User: The binder covers a patch of helices and loops on its target, a response regulatory domain-containing protein from Hyphomicrobium. What does that surface offer?

Target sequence: MFDGNRATVLVVDDEIFVRMDLVDALAAAGYTTREAGCAAEAIEVLEQQADIAVLFTDIQMPGSMDGLALAHYVREMWPPIAIVISSGNCSPAVDDLPSGAQFLAKPYSREDFSRTLELVESRIATC

Starting 65-residue minibinder: SPIKIIKKMKVKEKGEDWLAGKVNDNRLLLVRGDRVLLARKDYKEPIEIFSESLIEKIKKEILKQ

Backbone model:
């Protein structure tokens, strides 16, 4: 039984306005969020917070690890975490995505966003 | 972070006129009707903001006197 709160989502994006955009949309949908501005910060949050069920990451981020690399690392290190990869500038090949990851191309409609989250929650519930 | 607009200007983007609010040396927020774009110097093209809550906050800041 849910207590009225949805899963906790870690939002990873180096651009604060894009991250705020996503956080606001997730909050409006009833999710709890945590944030990171880069892959290294995201990994620190994941190591410290056991309640994260979803990684929602932008694909292109500066630094030694981009969002696709982060997604692969998370799939390996925290297998139960559901992964959504978002991008407005590129479309990775399906084979390049970590197993079971959802891809959400920007710009997306509110319905596309909601559908993606429903798929993610369905996976969390069956695990 | 709070949205602070330090300068406002009109700009053209894809042949249309937008009201832009400068956030800092790297970021402009562009408003046209109900649409908001984020432009950065390192972006090939602006990214559209889609959250209604954030759009309304940005419009309020750029359209206030």
């Amino acid at each position: 039984m849910f207590d009225g709160n949805r899963a906790t989502v870690l939002v990873v994006d180096d651009e604060i306005f894009v991250r705020m955009d996503l956080v606001d949309a997730l909050a409006a949908a009833g999710y709890t969020t945590r944030e990171a501005g880069c892959a290294a910060e995201a990994i620190e949050v994941l190591e410290q917070q056991a309640d994260i069920a979803v990684l929602f990451t932008d694909i292109q981020m500066p630094g030694s690890m981009d969002g696709l690399a982060l997604a692969h690392y998370v799939r390996e290190m925290w297998p139960p975490i559901a992964i959504v990869i978002s991008s407005g500038n590129c479309s990775p090949a399906v084979d390049d995505l970590p197993s079971g990851a959802q891809f959400l191309a920007k710009p997306y409609s509110r319905e596309d966003f909601s559908r993606t989250l429903e798929l993610v929650e369905s996976r969390i519930a069956t695990c | 972070s709070p949205i602070k607009i330090i300068k406002k200007m009109k700009v053209k983007e894809k042949g249309e006129d937008w009201l832009a609010g400068k956030v800092n040396d790297n970021r402009l927020l562009l408003v046209r009707g109900d649409r908001v774009l984020l432009a950065r110097k390192d972006y090939k093209e602006p990214i559209e903001i889609f959250s209604e809550s954030l759009i309304e906050k940005i419009k309020k800041e750029i359209l206030k006197q």

Expert: One target helix presents hydrophobic Phe17, Val18 and Met20 beside acidic Asp21 and Asp24, with Glu15 in the preceding loop. The binder's strands meet Glu15 and Phe17, while its loop residue Phe50 reaches the target's Ala25, Tyr108 and Phe113. All structures and outcomes here are computed predictions, with no experimental test behind them.

User: What happens to the binder with p.Ser1Gly, p.Ile3Val and p.Leu54Lys?

Expert: Predicted affinity decreases sharply, and the candidate has no reliable pose. In the starting binder, Ser1 has no steady contact, Ile3 touches the target's Phe17, and helical Leu54 rests against its Met20 and Asp21. Shortening one hydrophobic side chain and charging another may weaken that packing. The starting design remains the current lead.

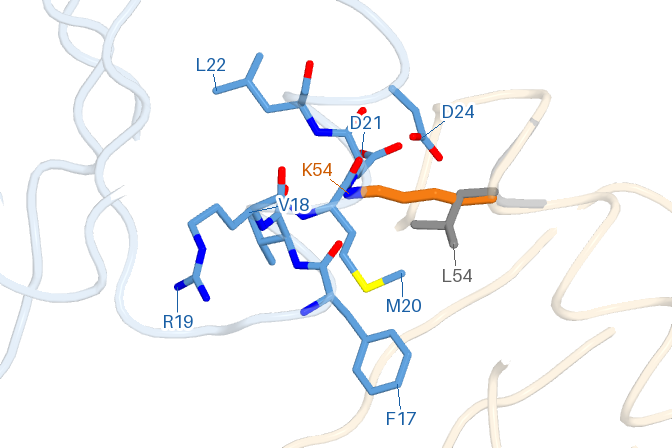
The edit p.Leu54Lys is overlaid on the earlier pose near Phe17, Met20 and Asp21, with the old side chain gray, the new one orange and target residues blue. Dashes in these pictures mark polar contacts in a single prediction; only those that persist from model to model count as bonds in the text.

User: What about p.Leu29Phe with p.Phe50Trp?

Expert: The modelled interaction gets stronger, making this the current lead. Strand position 29 still meets the target's Phe17, now with an aromatic ring. Trp50 keeps the backbone hydrogen bond to the target's Asp21 and the packing against Ala25, Tyr108 and Phe113, and also reaches Ser109 and Arg110. The binder's Asp42 and Lys44 gain backbone hydrogen bonds to the target's Asn89 and Gly88. Tryptophan's broader ring plausibly fills its site better, though either edit could be responsible.

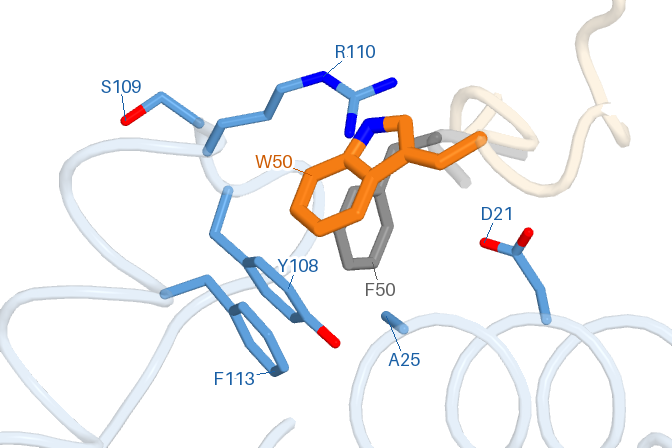
The edit p.Phe50Trp is shown with target residues Ala25, Tyr108, Ser109, Arg110 and Phe113.

User: On that design, how do p.Arg27Tyr, p.Arg40Gly and p.Ile47Met fare?

Expert: Predicted affinity drops steeply, so none is kept. Both strand arginines form salt bridges with the target's Glu15, and Arg40 also pairs with its Asp14. Tyr27 only touches the target's Phe17, Gly40 has no steady contact, and loop residue Met47 keeps the target's Val18 but loses Lys106. Removing both positive charges from this acidic edge may be costly.

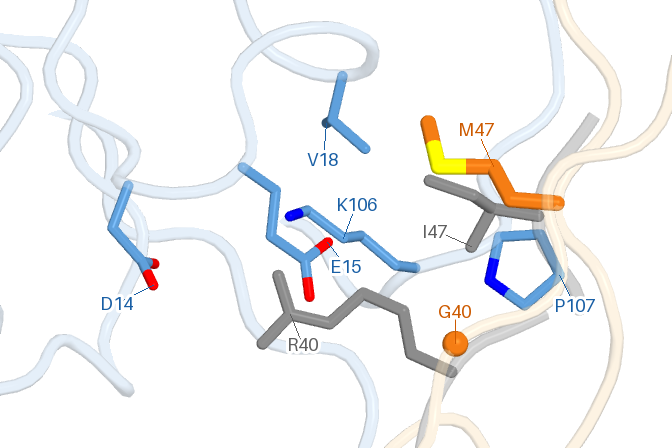
The edits p.Ile47Met and p.Arg40Gly appear with target residues Asp14, Glu15, Val18 and Lys106.

User: And p.Phe29Leu with p.Trp50Met?

Expert: The modelled interaction weakens, and the current lead stands. Leu29 still touches the target's Phe17. Met50 adds a backbone hydrogen bond to the target's Arg110 but gives up packing against Ala25, Ser109 and Arg110. A flexible chain probably covers this site less well than a flat ring, although position 29 changes too.

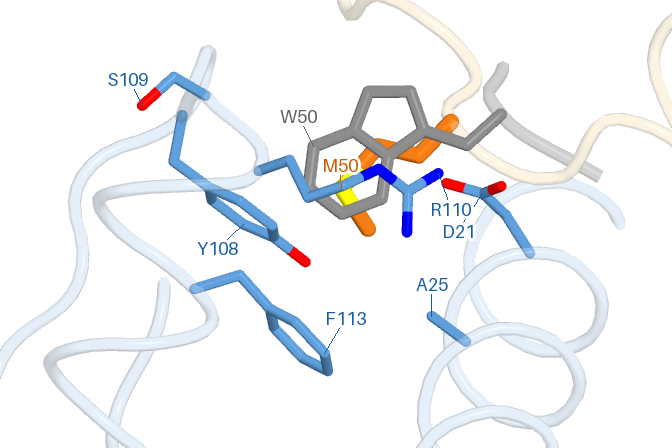
The edit p.Trp50Met is shown among target residues Asp21, Ala25, Tyr108, Arg110 and Phe113.

User: What follows from p.Glu13Tyr, p.Ser53Arg and p.Leu54Val?

Expert: Predicted affinity increases, and all three enter the current lead. In the binder's helix, Ser53 only grazes the target's Asp24, whereas the long, positive Arg53 forms a salt bridge with it. Val54 preserves contact with the target's Phe17, Met20 and Asp21, and strand position 13 has no steady contact before or after. The new charge pair is a plausible cause, but it is not tried alone.

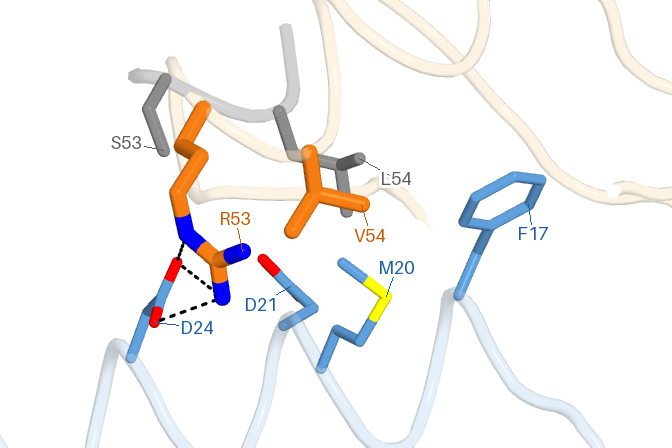
The edits p.Leu54Val and p.Ser53Arg appear with target residues Phe17, Met20, Asp21 and Asp24.

User: How about p.Glu45Arg and p.Glu48Gln?

Expert: The modelled interaction becomes much weaker, with no dependable placement, so both are dropped. In the current lead's loop, Glu45 lies against the target's Pro107 and Glu48 just brushes its Asp21. Arginine might be unwelcome near the target's positive Lys106, but these sparse contacts do not explain so large a loss.

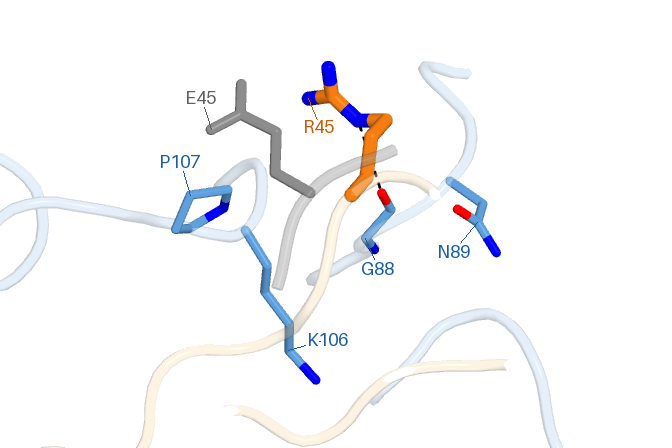
The edit p.Glu45Arg is shown near target residues Lys106 and Pro107.

User: What do p.Ile3Lys, p.Arg40Tyr and p.Ile49His do?

Expert: They greatly decrease predicted affinity and are not carried forward. Lys3 loses isoleucine's contact with the target's Phe17, and Tyr40 touches Glu15 without arginine's salt bridge. Loop residue His49 adds packing against the target's Phe17 and Val18 and a hydrogen bond to Asp21, but the binder's Ile47 loses the target's Val18 and Pro107. The local gains may come at the expense of the loop's fit.

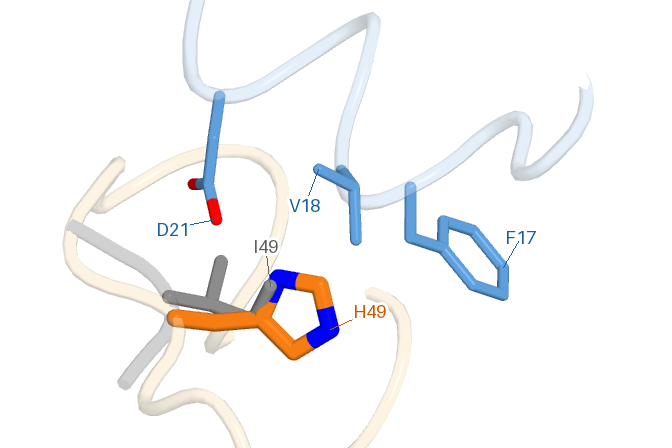
The edit p.Ile49His appears with target residues Phe17, Val18 and Asp21.

User: And p.Leu38Phe, p.Ile47Asn and p.Ile49Ser?

Expert: Predicted affinity falls a long way, leaving the pose uncertain and the current lead unchanged. Its strand residue Leu38 meets the target's Glu15, its Ile47 lies against Val18, Lys106 and Pro107, and its Ile49 against Asp21. Swapping both isoleucines for small polar residues likely removes useful packing, and the bulkier Phe38 may also contribute.

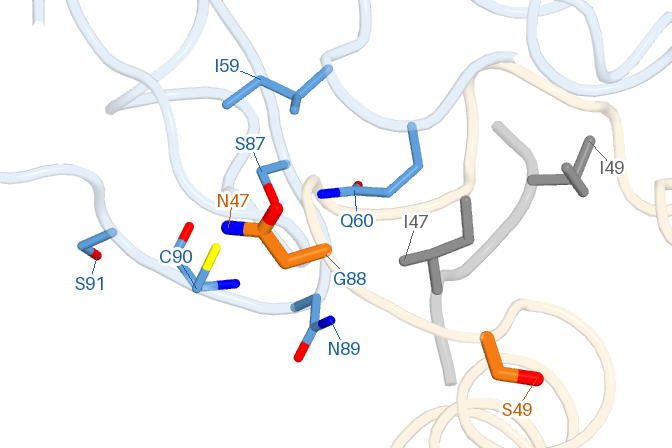
The edits p.Ile47Asn and p.Ile49Ser are overlaid on the earlier pose, with target residues Gln60, Gly88 and Asn89 drawn.

User: What is predicted for p.Arg27Tyr, p.Ile49Lys and p.Ser51Thr?

Expert: A far weaker modelled interaction, without a trustworthy pose, so all are discarded. Tyrosine cannot reproduce Arg27's salt bridge to the target's Glu15. Lysine puts a charge where Ile49 packs, and threonine adds a methyl group where loop residue Ser51 hydrogen-bonds to the target's Asp21 and Asp24. Any of these could matter.

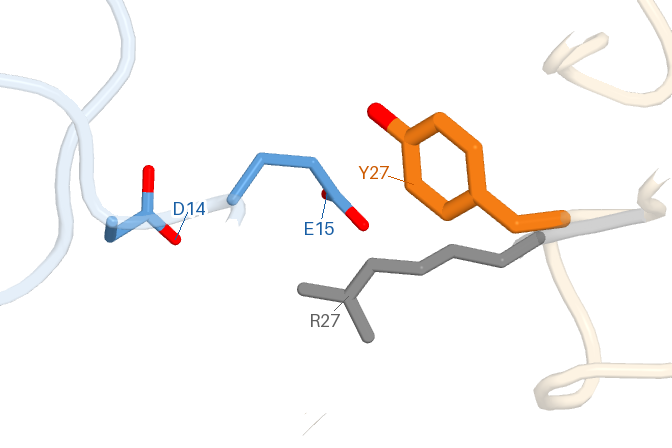
The edit p.Arg27Tyr is overlaid on the earlier pose beside target residues Asp14 and Glu15.

User: What about p.Leu38Met, p.Tyr43Ala and p.Ile47Tyr?

Expert: Predicted affinity decreases substantially, and the current lead stays. Met38 adds contact with the target's Val18, while Tyr47 gains a hydrogen bond to Asp21 but loses Pro107. In the loop, Tyr43 rests on the target's Gly88, which Ala43 scarcely reaches. Losing that ring and enlarging position 47 may unsettle the loop.

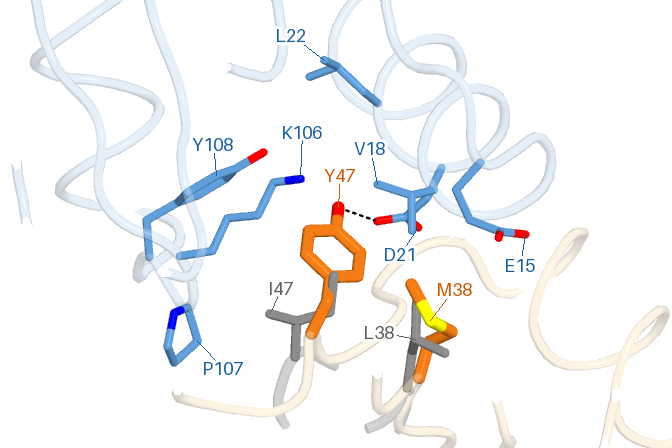
The edits p.Ile47Tyr and p.Leu38Met appear with target residues Glu15, Val18, Asp21, Lys106 and Pro107.

User: How do p.Arg53Lys, p.Val54Ala and p.Lys57Asn compare?

Expert: The modelled interaction is much weaker and no pose is convincing, so these are left behind. All three shorten side chains on the binder's helix, where Arg53 pairs with the target's Asp24, and Val54 and Lys57 both touch its Met20. Lysine keeps the charge at 53, but the helix probably loses too much contact overall.

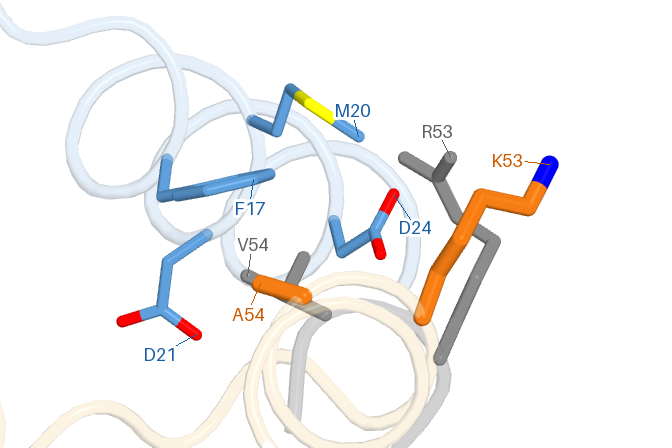
The edits p.Val54Ala and p.Arg53Lys are overlaid on the earlier pose near target residues Phe17, Met20, Asp21 and Asp24.

User: And p.Arg27Lys, p.Tyr43Asp and p.Ile49Lys?

Expert: Predicted affinity plunges, the placement is unreliable, and none is adopted. Lys27 retains the charge that pairs with the target's Glu15, though not arginine's shape. The other edits put charges where Tyr43 and Ile49 lie against the target's Gly88 and Asp21, suggesting that these spots value packing.

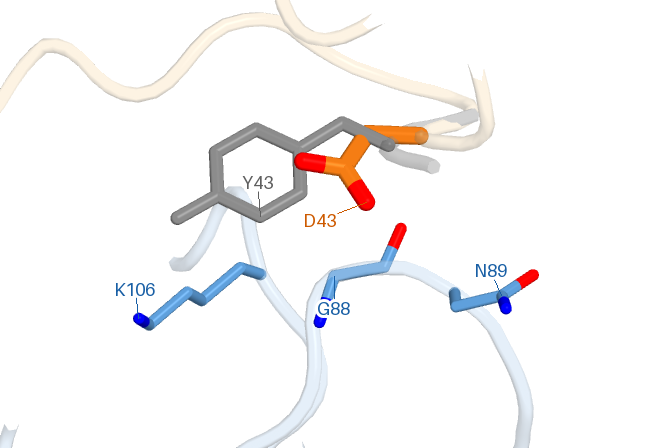
The edit p.Tyr43Asp is overlaid on the earlier pose near target residues Gly88, Asn89 and Lys106.

User: What comes of p.Arg40Leu, p.Val54Leu and p.Lys57Arg?

Expert: The modelled interaction strengthens, and this candidate becomes the current lead. Leu40 packs against the target's Glu15 in place of a salt bridge, so that bridge is dispensable here, with Arg27 still supplying one. Leu54 keeps the target's Met20 and Asp21 but loses Phe17, and Arg57 only skims Met20. The binder's Tyr43 gains packing and a hydrogen bond with the target's Lys106. That may help, but the edited residues' own contacts do not explain the gain.

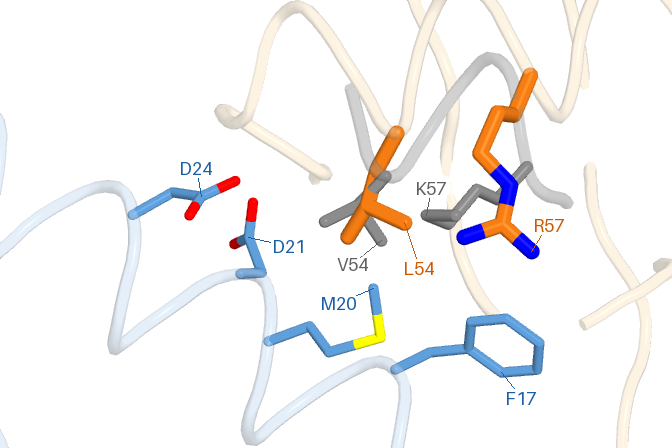
The edits p.Val54Leu and p.Lys57Arg appear with target residues Phe17, Met20, Asp21 and Asp24.

User: What happens with p.Lys44Gly and p.Trp50Gln?

Expert: There is a large decrease in predicted affinity, so neither is kept. Lys44 hydrogen-bonds to the backbone of the target's Gly88 and Asn89, whereas Gly44, probably loosening the loop, holds no steady contact. Gln50 keeps the backbone bond to the target's Asp21 but loses all of tryptophan's packing. Two apparent anchors go at once.

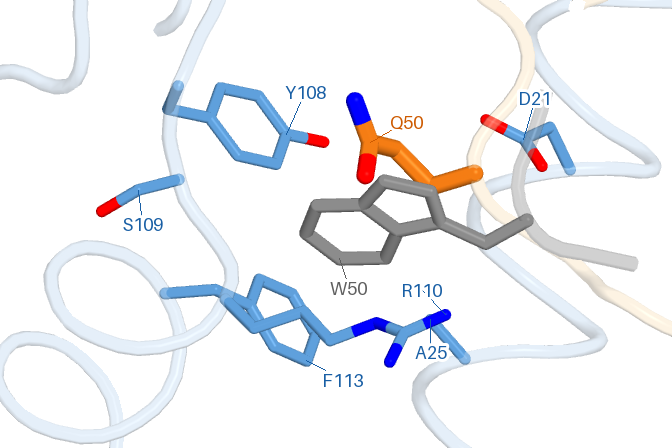
The edit p.Trp50Gln is shown with target residues Asp21, Ala25, Tyr108, Arg110 and Phe113.

User: How about p.Ile49Leu, p.Leu54Gln and p.Arg57Lys?

Expert: The modelled interaction gets considerably weaker, and the current lead holds. Leu49 still touches the target's Asp21, and Lys57 loses arginine's faint contact with Met20. Gln54 keeps the target's Met20 and hydrogen-bonds to the backbone of Phe17, but no longer packs against Asp21. A polar amide may suit this partly hydrophobic spot poorly.

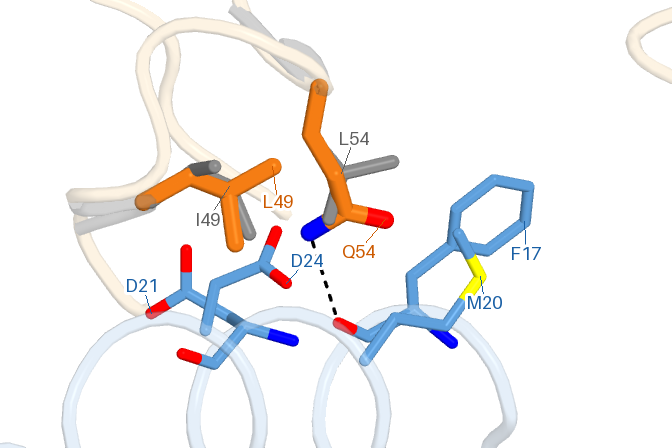
The edits p.Leu54Gln and p.Ile49Leu appear with target residues Phe17, Met20 and Asp21.

User: And p.Lys44Tyr, p.Glu48His and p.Ile49Arg?

Expert: Predicted affinity decreases heavily, with no credible pose, and the edits are set aside. All fall in the binder's loop, where Lys44 bonds to the target's Gly88 and Asn89, Glu48 grazes Asp21, and Ile49 packs against it. Bulkier side chains may disrupt this arrangement, even though arginine could in principle pair with aspartate.

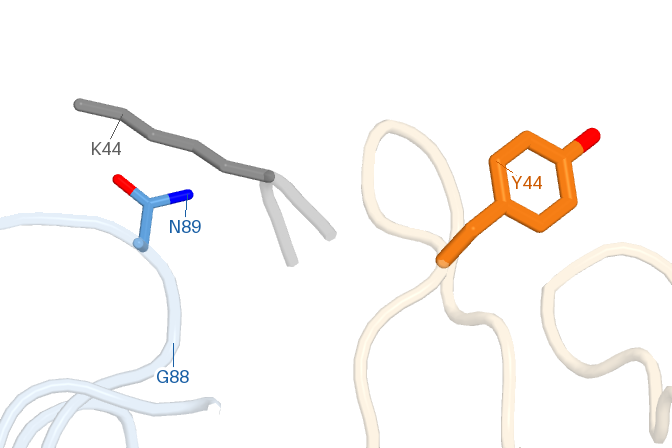
The edit p.Lys44Tyr is overlaid on the earlier pose beside target residues Gly88 and Asn89.

User: Which design comes out best overall?

Expert: The current lead, which differs from the start by p.Glu13Tyr, p.Leu29Phe, p.Arg40Leu, p.Phe50Trp, p.Ser53Arg and p.Lys57Arg. Its predicted affinity is far higher, and its interface is modelled with confidence.

Final sequence: SPIKIIKKMKVKYKGEDWLAGKVNDNRLFLVRGDRVLLALKDYKEPIEIWSERLIERIKKEILKQ

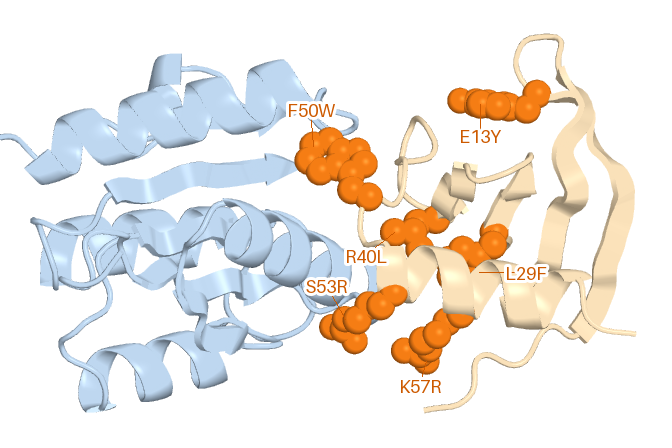
The whole final complex shows the target in pale blue and the binder in pale orange, with side chains that differ from the start as orange spheres.

User: So what does this target want from a binder?

Expert: The predictions favor a large aromatic, Trp50, against the target's Ala25, Tyr108 and Phe113, and hydrophobic Ile3 and Phe29 around its Phe17. They favor leucine or valine at binder position 54 against the target's Met20, and arginines at 27 and 53 to pair with its Glu15 and Asp24. Binder position 40 can be leucine. In the binder's loop, they favor keeping Tyr43 and Lys44 by the target's Gly88, Ile47 against Val18 and Pro107, and Ile49 and Ser51 at Asp21.

They argue against polar or charged replacements at binder positions 3, 50 and 54, and against changing either loop isoleucine, even for an extra hydrogen bond. Since every candidate combines edits, these preferences are inferences from patterns, and no single edit's effect is established.